Side-chain replacements in a minibinder against ribosomal protein bS6

The target is small ribosomal subunit protein bS6 from a Bacteroidota bacterium.

Target sequence: MPRLDPVNQYEVTQIWPPDLSPEEYKTYLEEFNTFLTQNGAEIVNQEVWGLRRLAYPIAKRESGYYVYTEFRSPASFLGQLRRYLQLRSYVLRELIVKLDKHAVEFNRRRQEKLRNQTPSQV

Starting binder sequence: GEGEPISEEALEELAQFFDLARVVAERRGIPVDRDFIERFKREVGKYPPGSPEFKRALELFFREYRRLRERLQ

Modelled complex:
């Protein structure tokens, strides 16, 4: 049966502090991914951009750790997502964007290019 | 007072929000005027807080931010 709530595609970009441990980055990312999948979102693509210099420092930090996630969900999920992110002190900034079909197609083509550049195995 | 002076910290926060949107936009090939934030900071710094010119500079900033967000969709 089709769902009553339309499923849309979104992207969320987060900035985390640059001075967390590698284990903390892994743990926080796994928690975030689990939150998405346990609340009816489907992760379409995720890119850890890692440490990048900030054009404008945040809380006197000159760098930030960037995490980019594309997901599908009903619009009603976005309130839960914003609350989740706002409650995490390590989320310094976040931006959620609803993607139209042209943006979805652009991202799909980019994802294909990256996949074609990656060796299939060892 | 009638208007509160915008602090250095508040100006930086506005810049940070715009810059994140710029990073996301440029990833998708949407061009963004990289000098806009610096021009905004210079313009707003010319006028006393609460002045009509100061208020107009802030209104233009938020209009540009909304336009950028709409282009991301």

All structures and binding outcomes here are computer predictions, not measurements.

The first mutant puts A21F and R27Q in the binder, and it is predicted to bind far more poorly than the starting design, our initial baseline. In helix 1, binder R27 forms a salt bridge with target E47, lies against W49 and Y68, and hydrogen-bonds to Y68, while binder A21 only grazes target L95. The mutant cannot be placed reliably. Glutamine gives up the charge and phenylalanine may crowd the interface, but the effects cannot be separated.

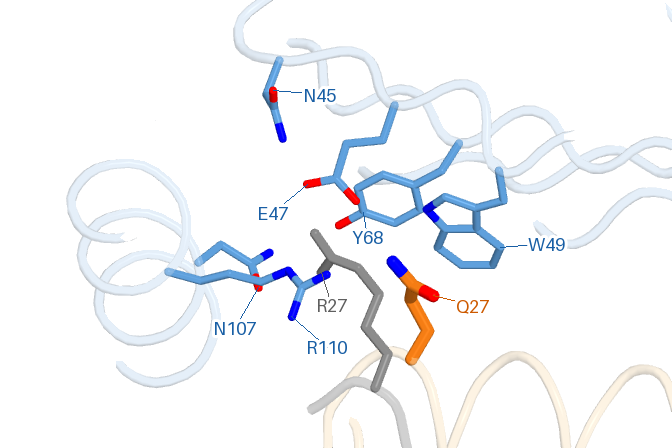
R27Q near target E47, W49 and Y68, with the mutant laid onto the earlier pose, the old side chain gray, the new one orange and target residues blue. In every panel, a dashed line is a polar contact in that particular model; the discussion ignores those that don't recur across predictions.

Let's talk about Q16I with I37K. The pair greatly hurts predicted binding. Binder Q16 rests on target Y56 and I58 and hydrogen-bonds to R93 and the P57 backbone, bonds an isoleucine side chain cannot make. Binder I37, in helix 2, also leans on target Y56. With no dependable pose for the mutant, lost hydrogen bonding is only a plausible cause.

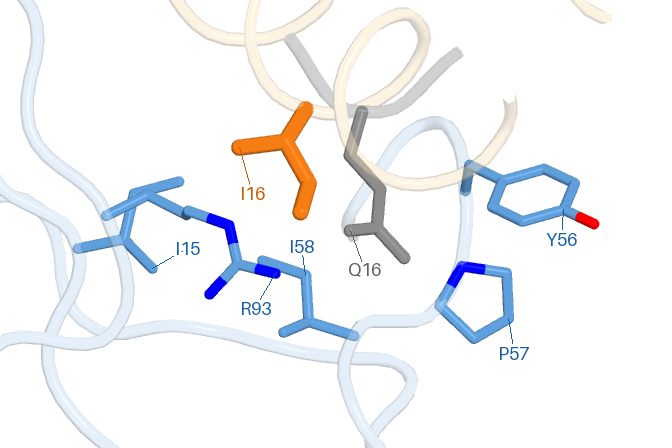
Q16I with target Y56, P57, I58 and R93.

According to the structural model, D19R with L20M sharply decreases binding. Binder D19 touches target Y56, and binder L20 sits on a strand surface formed by target T13, I15, R93, E94 and L95. Both new side chains are longer and one reverses a charge, which may spoil a close fit, though the model settles on no clear complex.

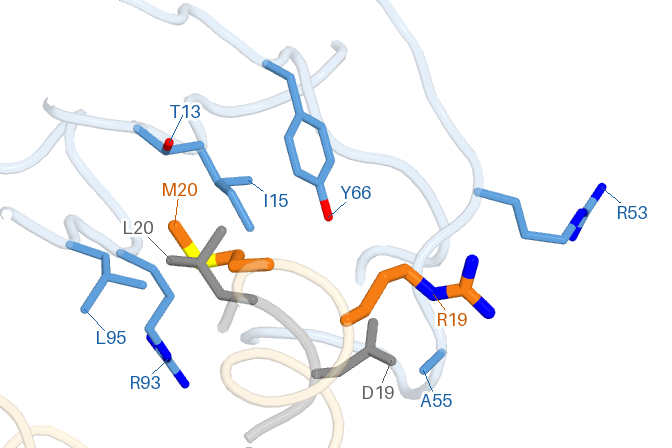
L20M and D19R with target T13, I15, A55, R93 and L95.

Under Q16V and I37A, predicted affinity moves steeply downward. Binder V16 still meets target Y56, I58 and R93, but without glutamine's hydrogen bonds, and binder A37 loses hold of target Y56. Binder F17 and R69 also lose their packing on target R93 and L95, respectively. Both nonpolar replacements of Q16 fare badly, suggesting its amide matters, although each comes with a change at position 37.

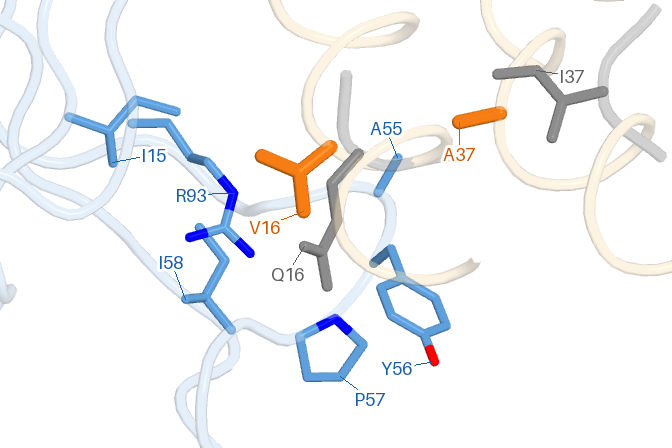
Q16V and I37A with target Y56, P57, I58 and R93.

If L20I and A21W are made, binding is expected to be poorer. Binder I20 keeps target T13, I15 and L95 but lets go of R93 and E94, while binder W21 now presses on target L95. The binder shifts, trading contacts along helix 1: its V24, for example, moves from target L95 to W49. The added bulk may displace the helix more than it improves the fit.

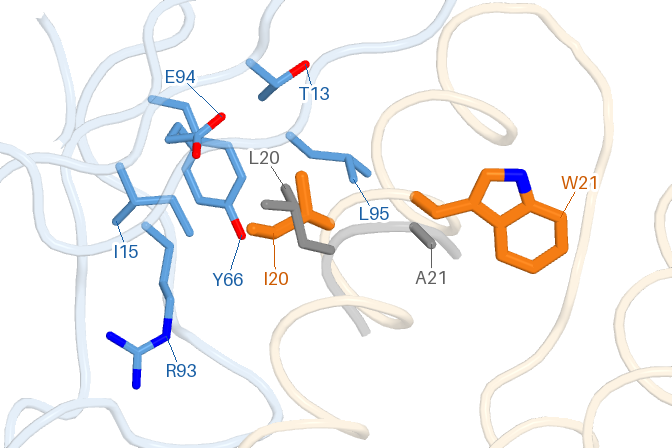
L20I and A21W with target T13, I15, R93, E94 and L95.

D19Q and F54R in the binder give a far poorer predicted binder than the baseline. Binder D19 lies against target Y56, whereas binder F54, in helix 3, has no stable contact with the target. No trustworthy pose emerges. Losing the aspartate could matter, as could disturbing the binder's own fold by swapping an aromatic ring for a charge.

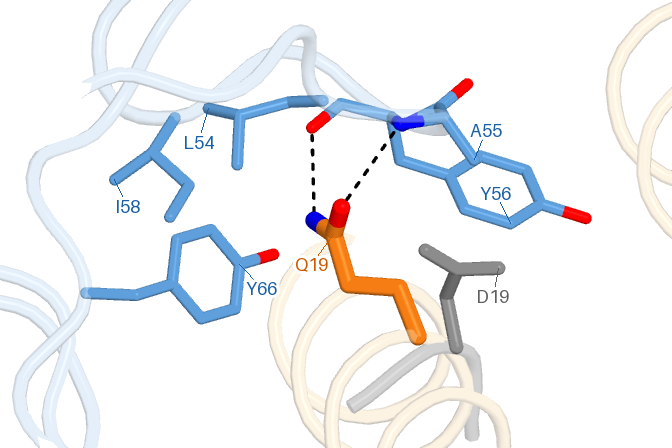
D19Q with target L54, A55 and Y56.

Consider I37L with E38L. Together they hurt predicted binding. Binder L37 lies on target Y56 as the isoleucine does, but binder L38 cannot replace the hydrogen bond from E38 to that tyrosine and makes no lasting contact. The missing polar partner is the most visible explanation.

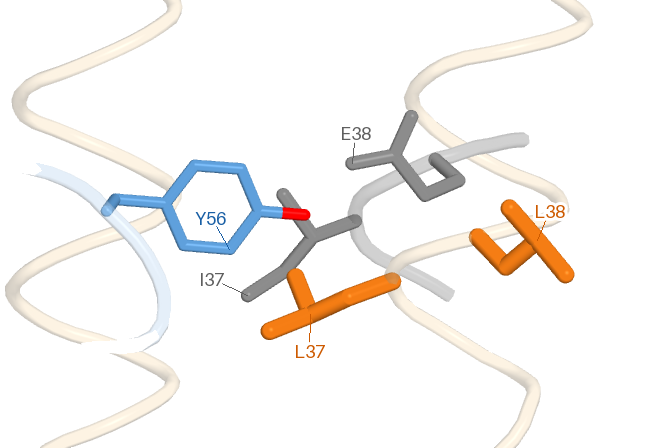
I37L and E38L with target Y56.

According to the model, E12F with I37H decreases binding. Binder E12 only brushes target Y56 and P57, and the phenylalanine finds no steady partner. Binder H37 exchanges side-chain packing on target Y56 for a hydrogen bond through its backbone, and binder E38 loses its bond to the same residue. The grip on this loop probably loosens.

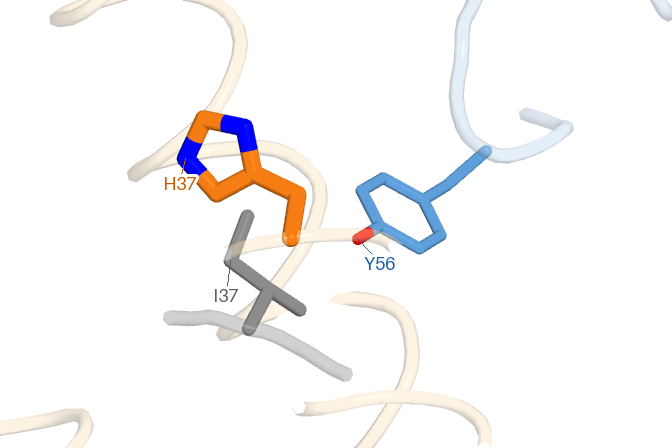
I37H with target Y56.

Under F17Y and E70L, predicted affinity moves upward, and this mutant becomes the baseline. Binder Y17 lies against target R93 just as phenylalanine does, and binder position 70, in helix 3, has no steady target contact before or after. Binder E13 gains packing on target R93, while binder V24 and R28 lose packing on target L95 and A103, respectively. These contacts do not explain the gain.

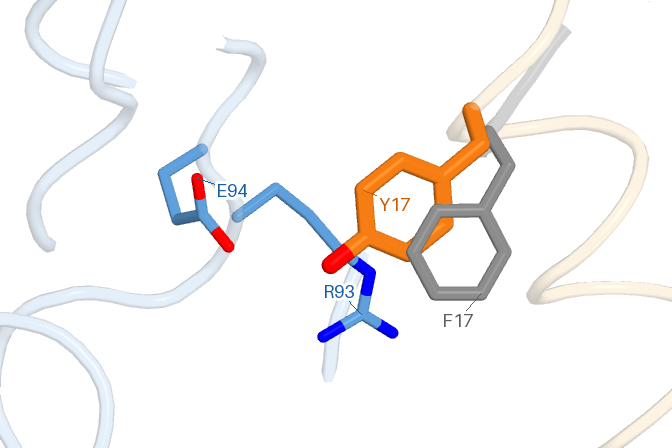
F17Y with target R93 and E94.

If R28Y and L58V are added, binding is expected to be better, so both are carried into the baseline. Binder R28 has a salt bridge with target E11 and touches F106. The tyrosine instead hydrogen-bonds to target E11, Y68 and N107 and rests against A103, F106 and N107, a mixed surface that seems to suit a ring with a hydroxyl. Binder V58 meets target L95, where leucine had no steady contact.

The pose shifts too. Binder Y17 now bonds to the backbone of target E94, binder R27 pairs with target E70, and binder I37 and E38 leave target Y56. Neither replacement can take the credit alone.

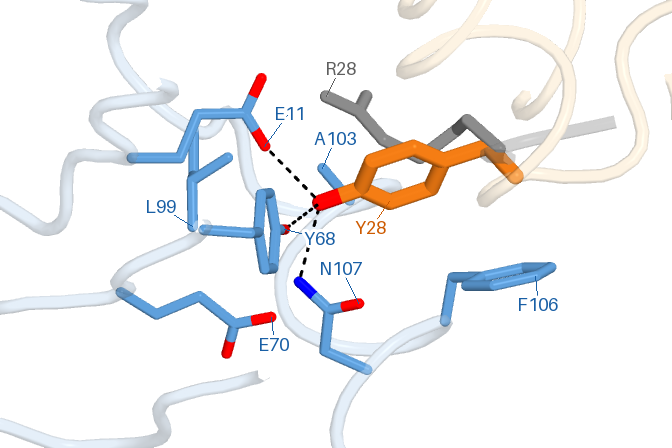
R28Y with target E11, Y68, A103, F106 and N107.

E12A and Y28R in the binder are predicted to bind far more poorly than this baseline. Binder A12 gains a contact with target Y56. The restored R28 touches target A103 and bonds to the K98 backbone, but lacks the tyrosine's links to E11, Y68, F106 and N107. Neighboring binder R27 also loses target E70, N107 and R110, which suggests that Y28 organizes this end of the interface.

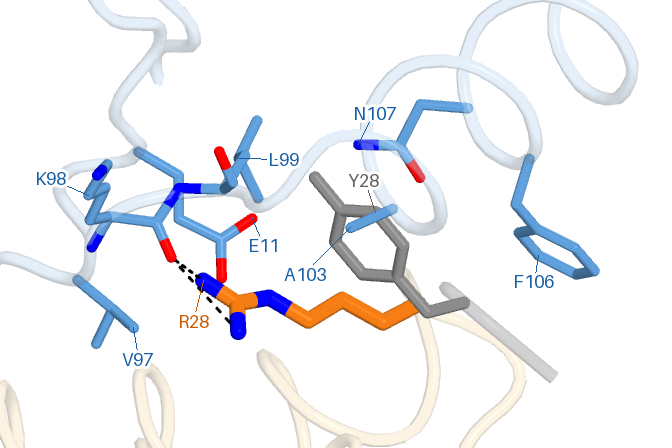
Y28R with target E11, K98, A103, F106 and N107, the old binder laid onto the new pose.

Let's talk about E59D with F62Y, both in helix 3. They badly hurt predicted binding. Binder D59 keeps the salt bridge that E59 makes with target R82 but loses its packing on L95 and I96. Binder Y62 stays on target V97, like the phenylalanine. Binder Y17, V58 and R66 each lose a contact as well. A shorter acid and an extra hydroxyl may both sit poorly against this nonpolar strand.

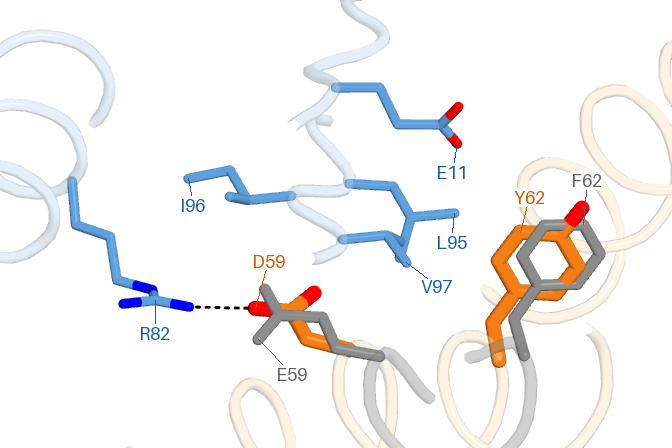
E59D and F62Y with target R82, L95, I96 and V97.

According to the structural model, E26P with R63E strongly decreases binding. Binder E26 forms a salt bridge with target R52, and binder R63 lies on target V97 and K98, despite sharing the lysine's charge. Glutamate could ease that repulsion, but proline removes the salt bridge and tends to break helices. The mutant has no reliable pose, so any benefit of E63 stays hidden.

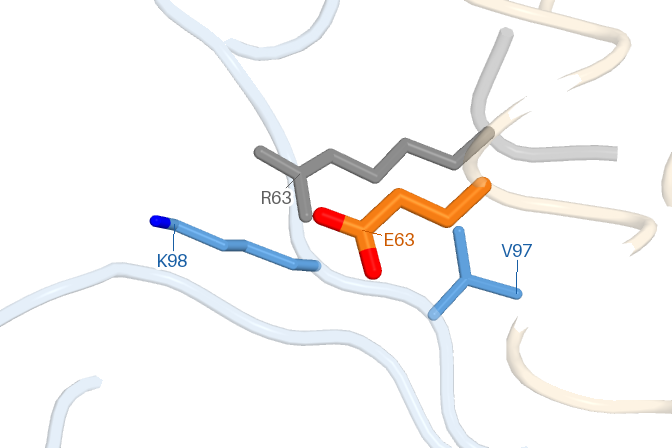
R63E with target V97 and K98.

Under R66H and L70V, predicted affinity falls a long way. Binder R66 pairs with target E11, bonds to the K98 backbone and touches A103. Binder L70, in the present baseline, nestles against H102, A103 and F106 of the target helix. The model cannot place the mutant with confidence, perhaps because both replacements shorten the reach of helix 3.

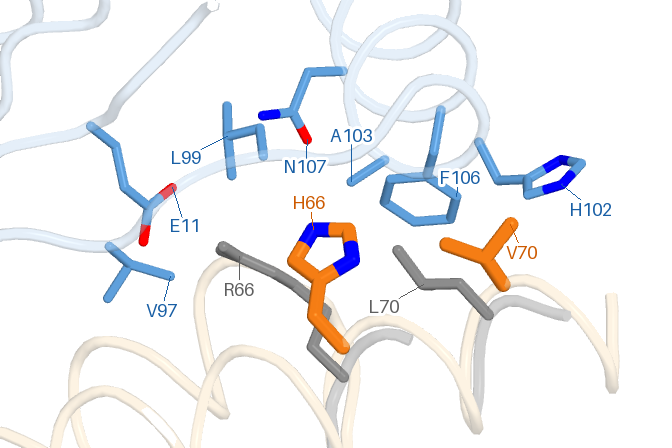
R66H and L70V with target E11, H102, A103 and F106.

If A15L and Y17R are made, binding is expected to be much poorer. Binder L15 touches target Y56, as alanine does. Binder R17 preserves the hydrogen bond to the backbone of target E94 but loses the ring's packing on R93. Bringing a positive charge near that arginine may add to the cost.

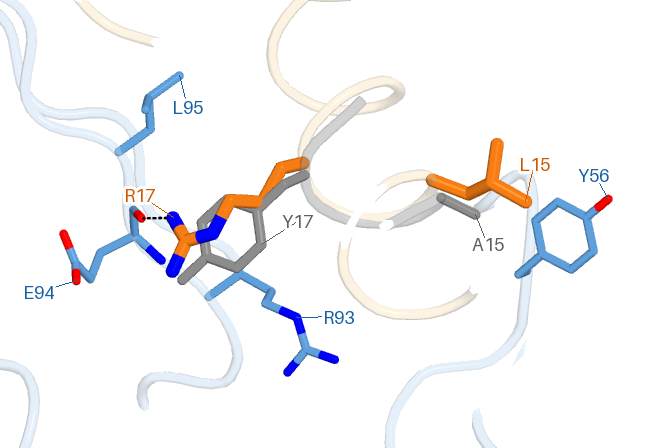
Y17R and A15L with target Y56, R93 and E94.

R66Q alone in the binder gives a far poorer predicted binder than the baseline. The glutamine merely skims target V97, L99 and A103, without the salt bridge to E11 or the bond to the K98 backbone. New contacts from binder R27 and Y28 do not compensate. This single replacement shows that position 66 matters in the model, probably for arginine's length and charge.

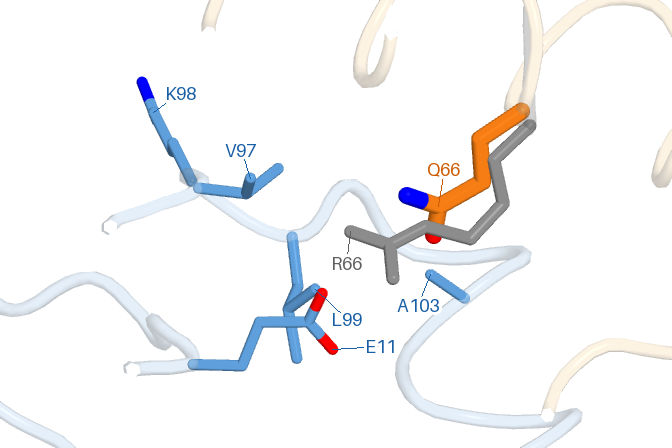
R66Q with target E11, V97, K98, L99 and A103.

Now take Y17L with R66L. The pair severely hurts predicted binding. Binder L17 hardly reaches target R93 and E94, losing the tyrosine's packing and hydrogen bond. Binder L66, like glutamine, only grazes target V97, L99 and A103, so a nonpolar side chain appears no substitute for the link to target E11.

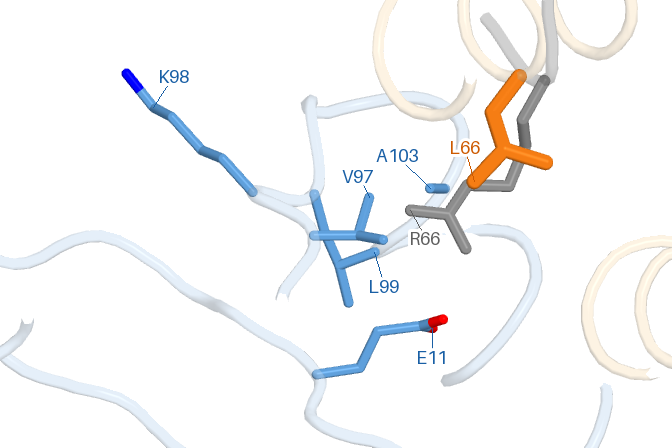
R66L with target E11, V97, K98, L99 and A103.

According to the model, E59D with R71F decreases binding. This time binder D59 bonds to the backbone of target K98, giving up R82, L95 and I96. Binder F71 touches target H102, as arginine does. Binder Y17 and R66 lose the same contacts as in the other D59 mutant, hinting that aspartate unsettles the wider interface.

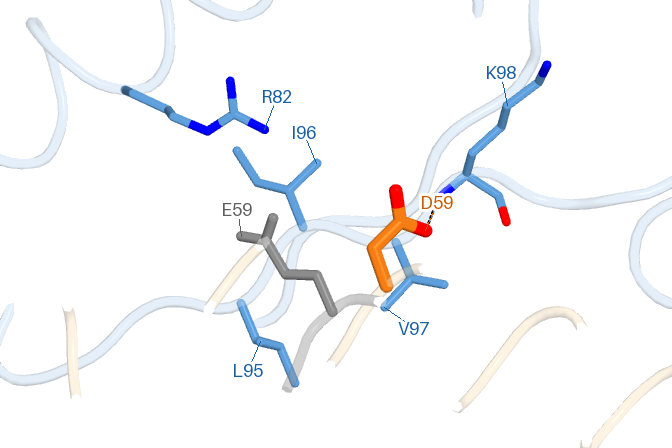
E59D with target R82, L95, I96 and K98.

Under E59A, predicted affinity moves upward, and the replacement is kept. Binder A59 gives up the salt bridge with target R82 and only lightly touches L95, I96 and V97, so added contacts do not explain the gain. Holding a carboxylate beside this nonpolar strand may cost more than the salt bridge returns. That would also fit the aspartate mutants, and alanine favors a helix too.

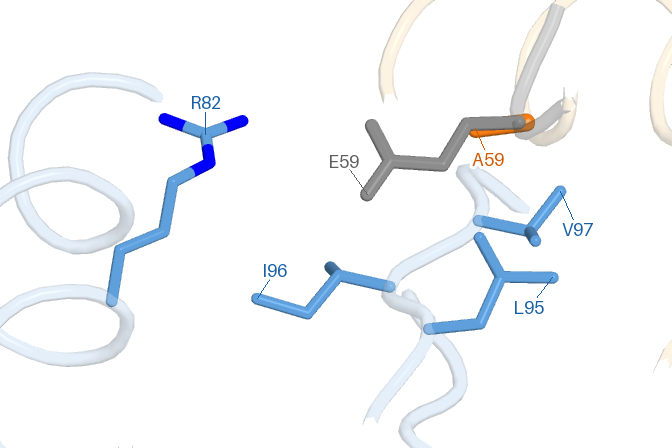
E59A with target R82, L95, I96 and V97.

This mutant is the best design overall. It carries F17Y, R28Y, L58V, E59A and E70L, and is predicted to bind far better than the start, with a confidently modelled interface.

Final binder sequence: GEGEPISEEALEELAQYFDLARVVAERYGIPVDRDFIERFKREVGKYPPGSPEFKRAVALFFREYRRLRLRLQ

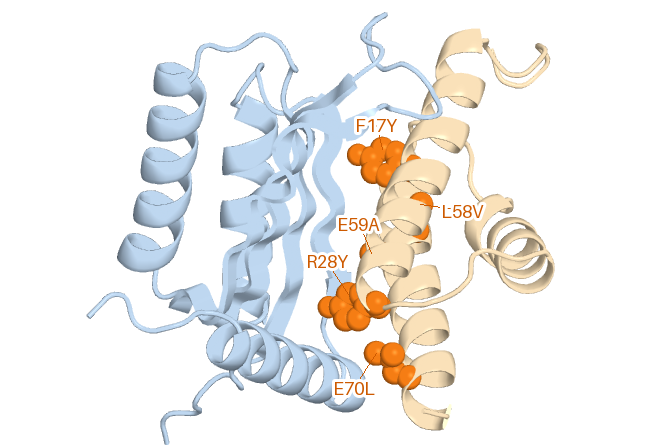
The whole final complex, with the target pale blue, the binder pale orange and side chains that differ from the start as orange spheres.

The predictions favor a binder that holds this target with helices 1 and 3. On helix 1, they favor a hydrogen-bonding Q16 by the target's Y56 loop, aromatic Y17 against target R93, and L20 on target T13, I15 and L95. Further along, binder E26 pairs with target R52, binder R27 with target E47 and E70, and binder Y28 offers both ring and hydroxyl to the site around target E11, F106 and N107.

On helix 3, they favor nonpolar V58 and F62 on target L95 and V97, a small uncharged residue at 59, long positive R66 reaching target E11, and L70 against the target helix. Only positions 59 and 66 are tested singly, so the other preferences are less certain. The predictions argue against replacing R66 with a shorter neutral residue, placing an acid at 59, removing the rings at 17 and 28, making 16 nonpolar, or adding bulk at 21.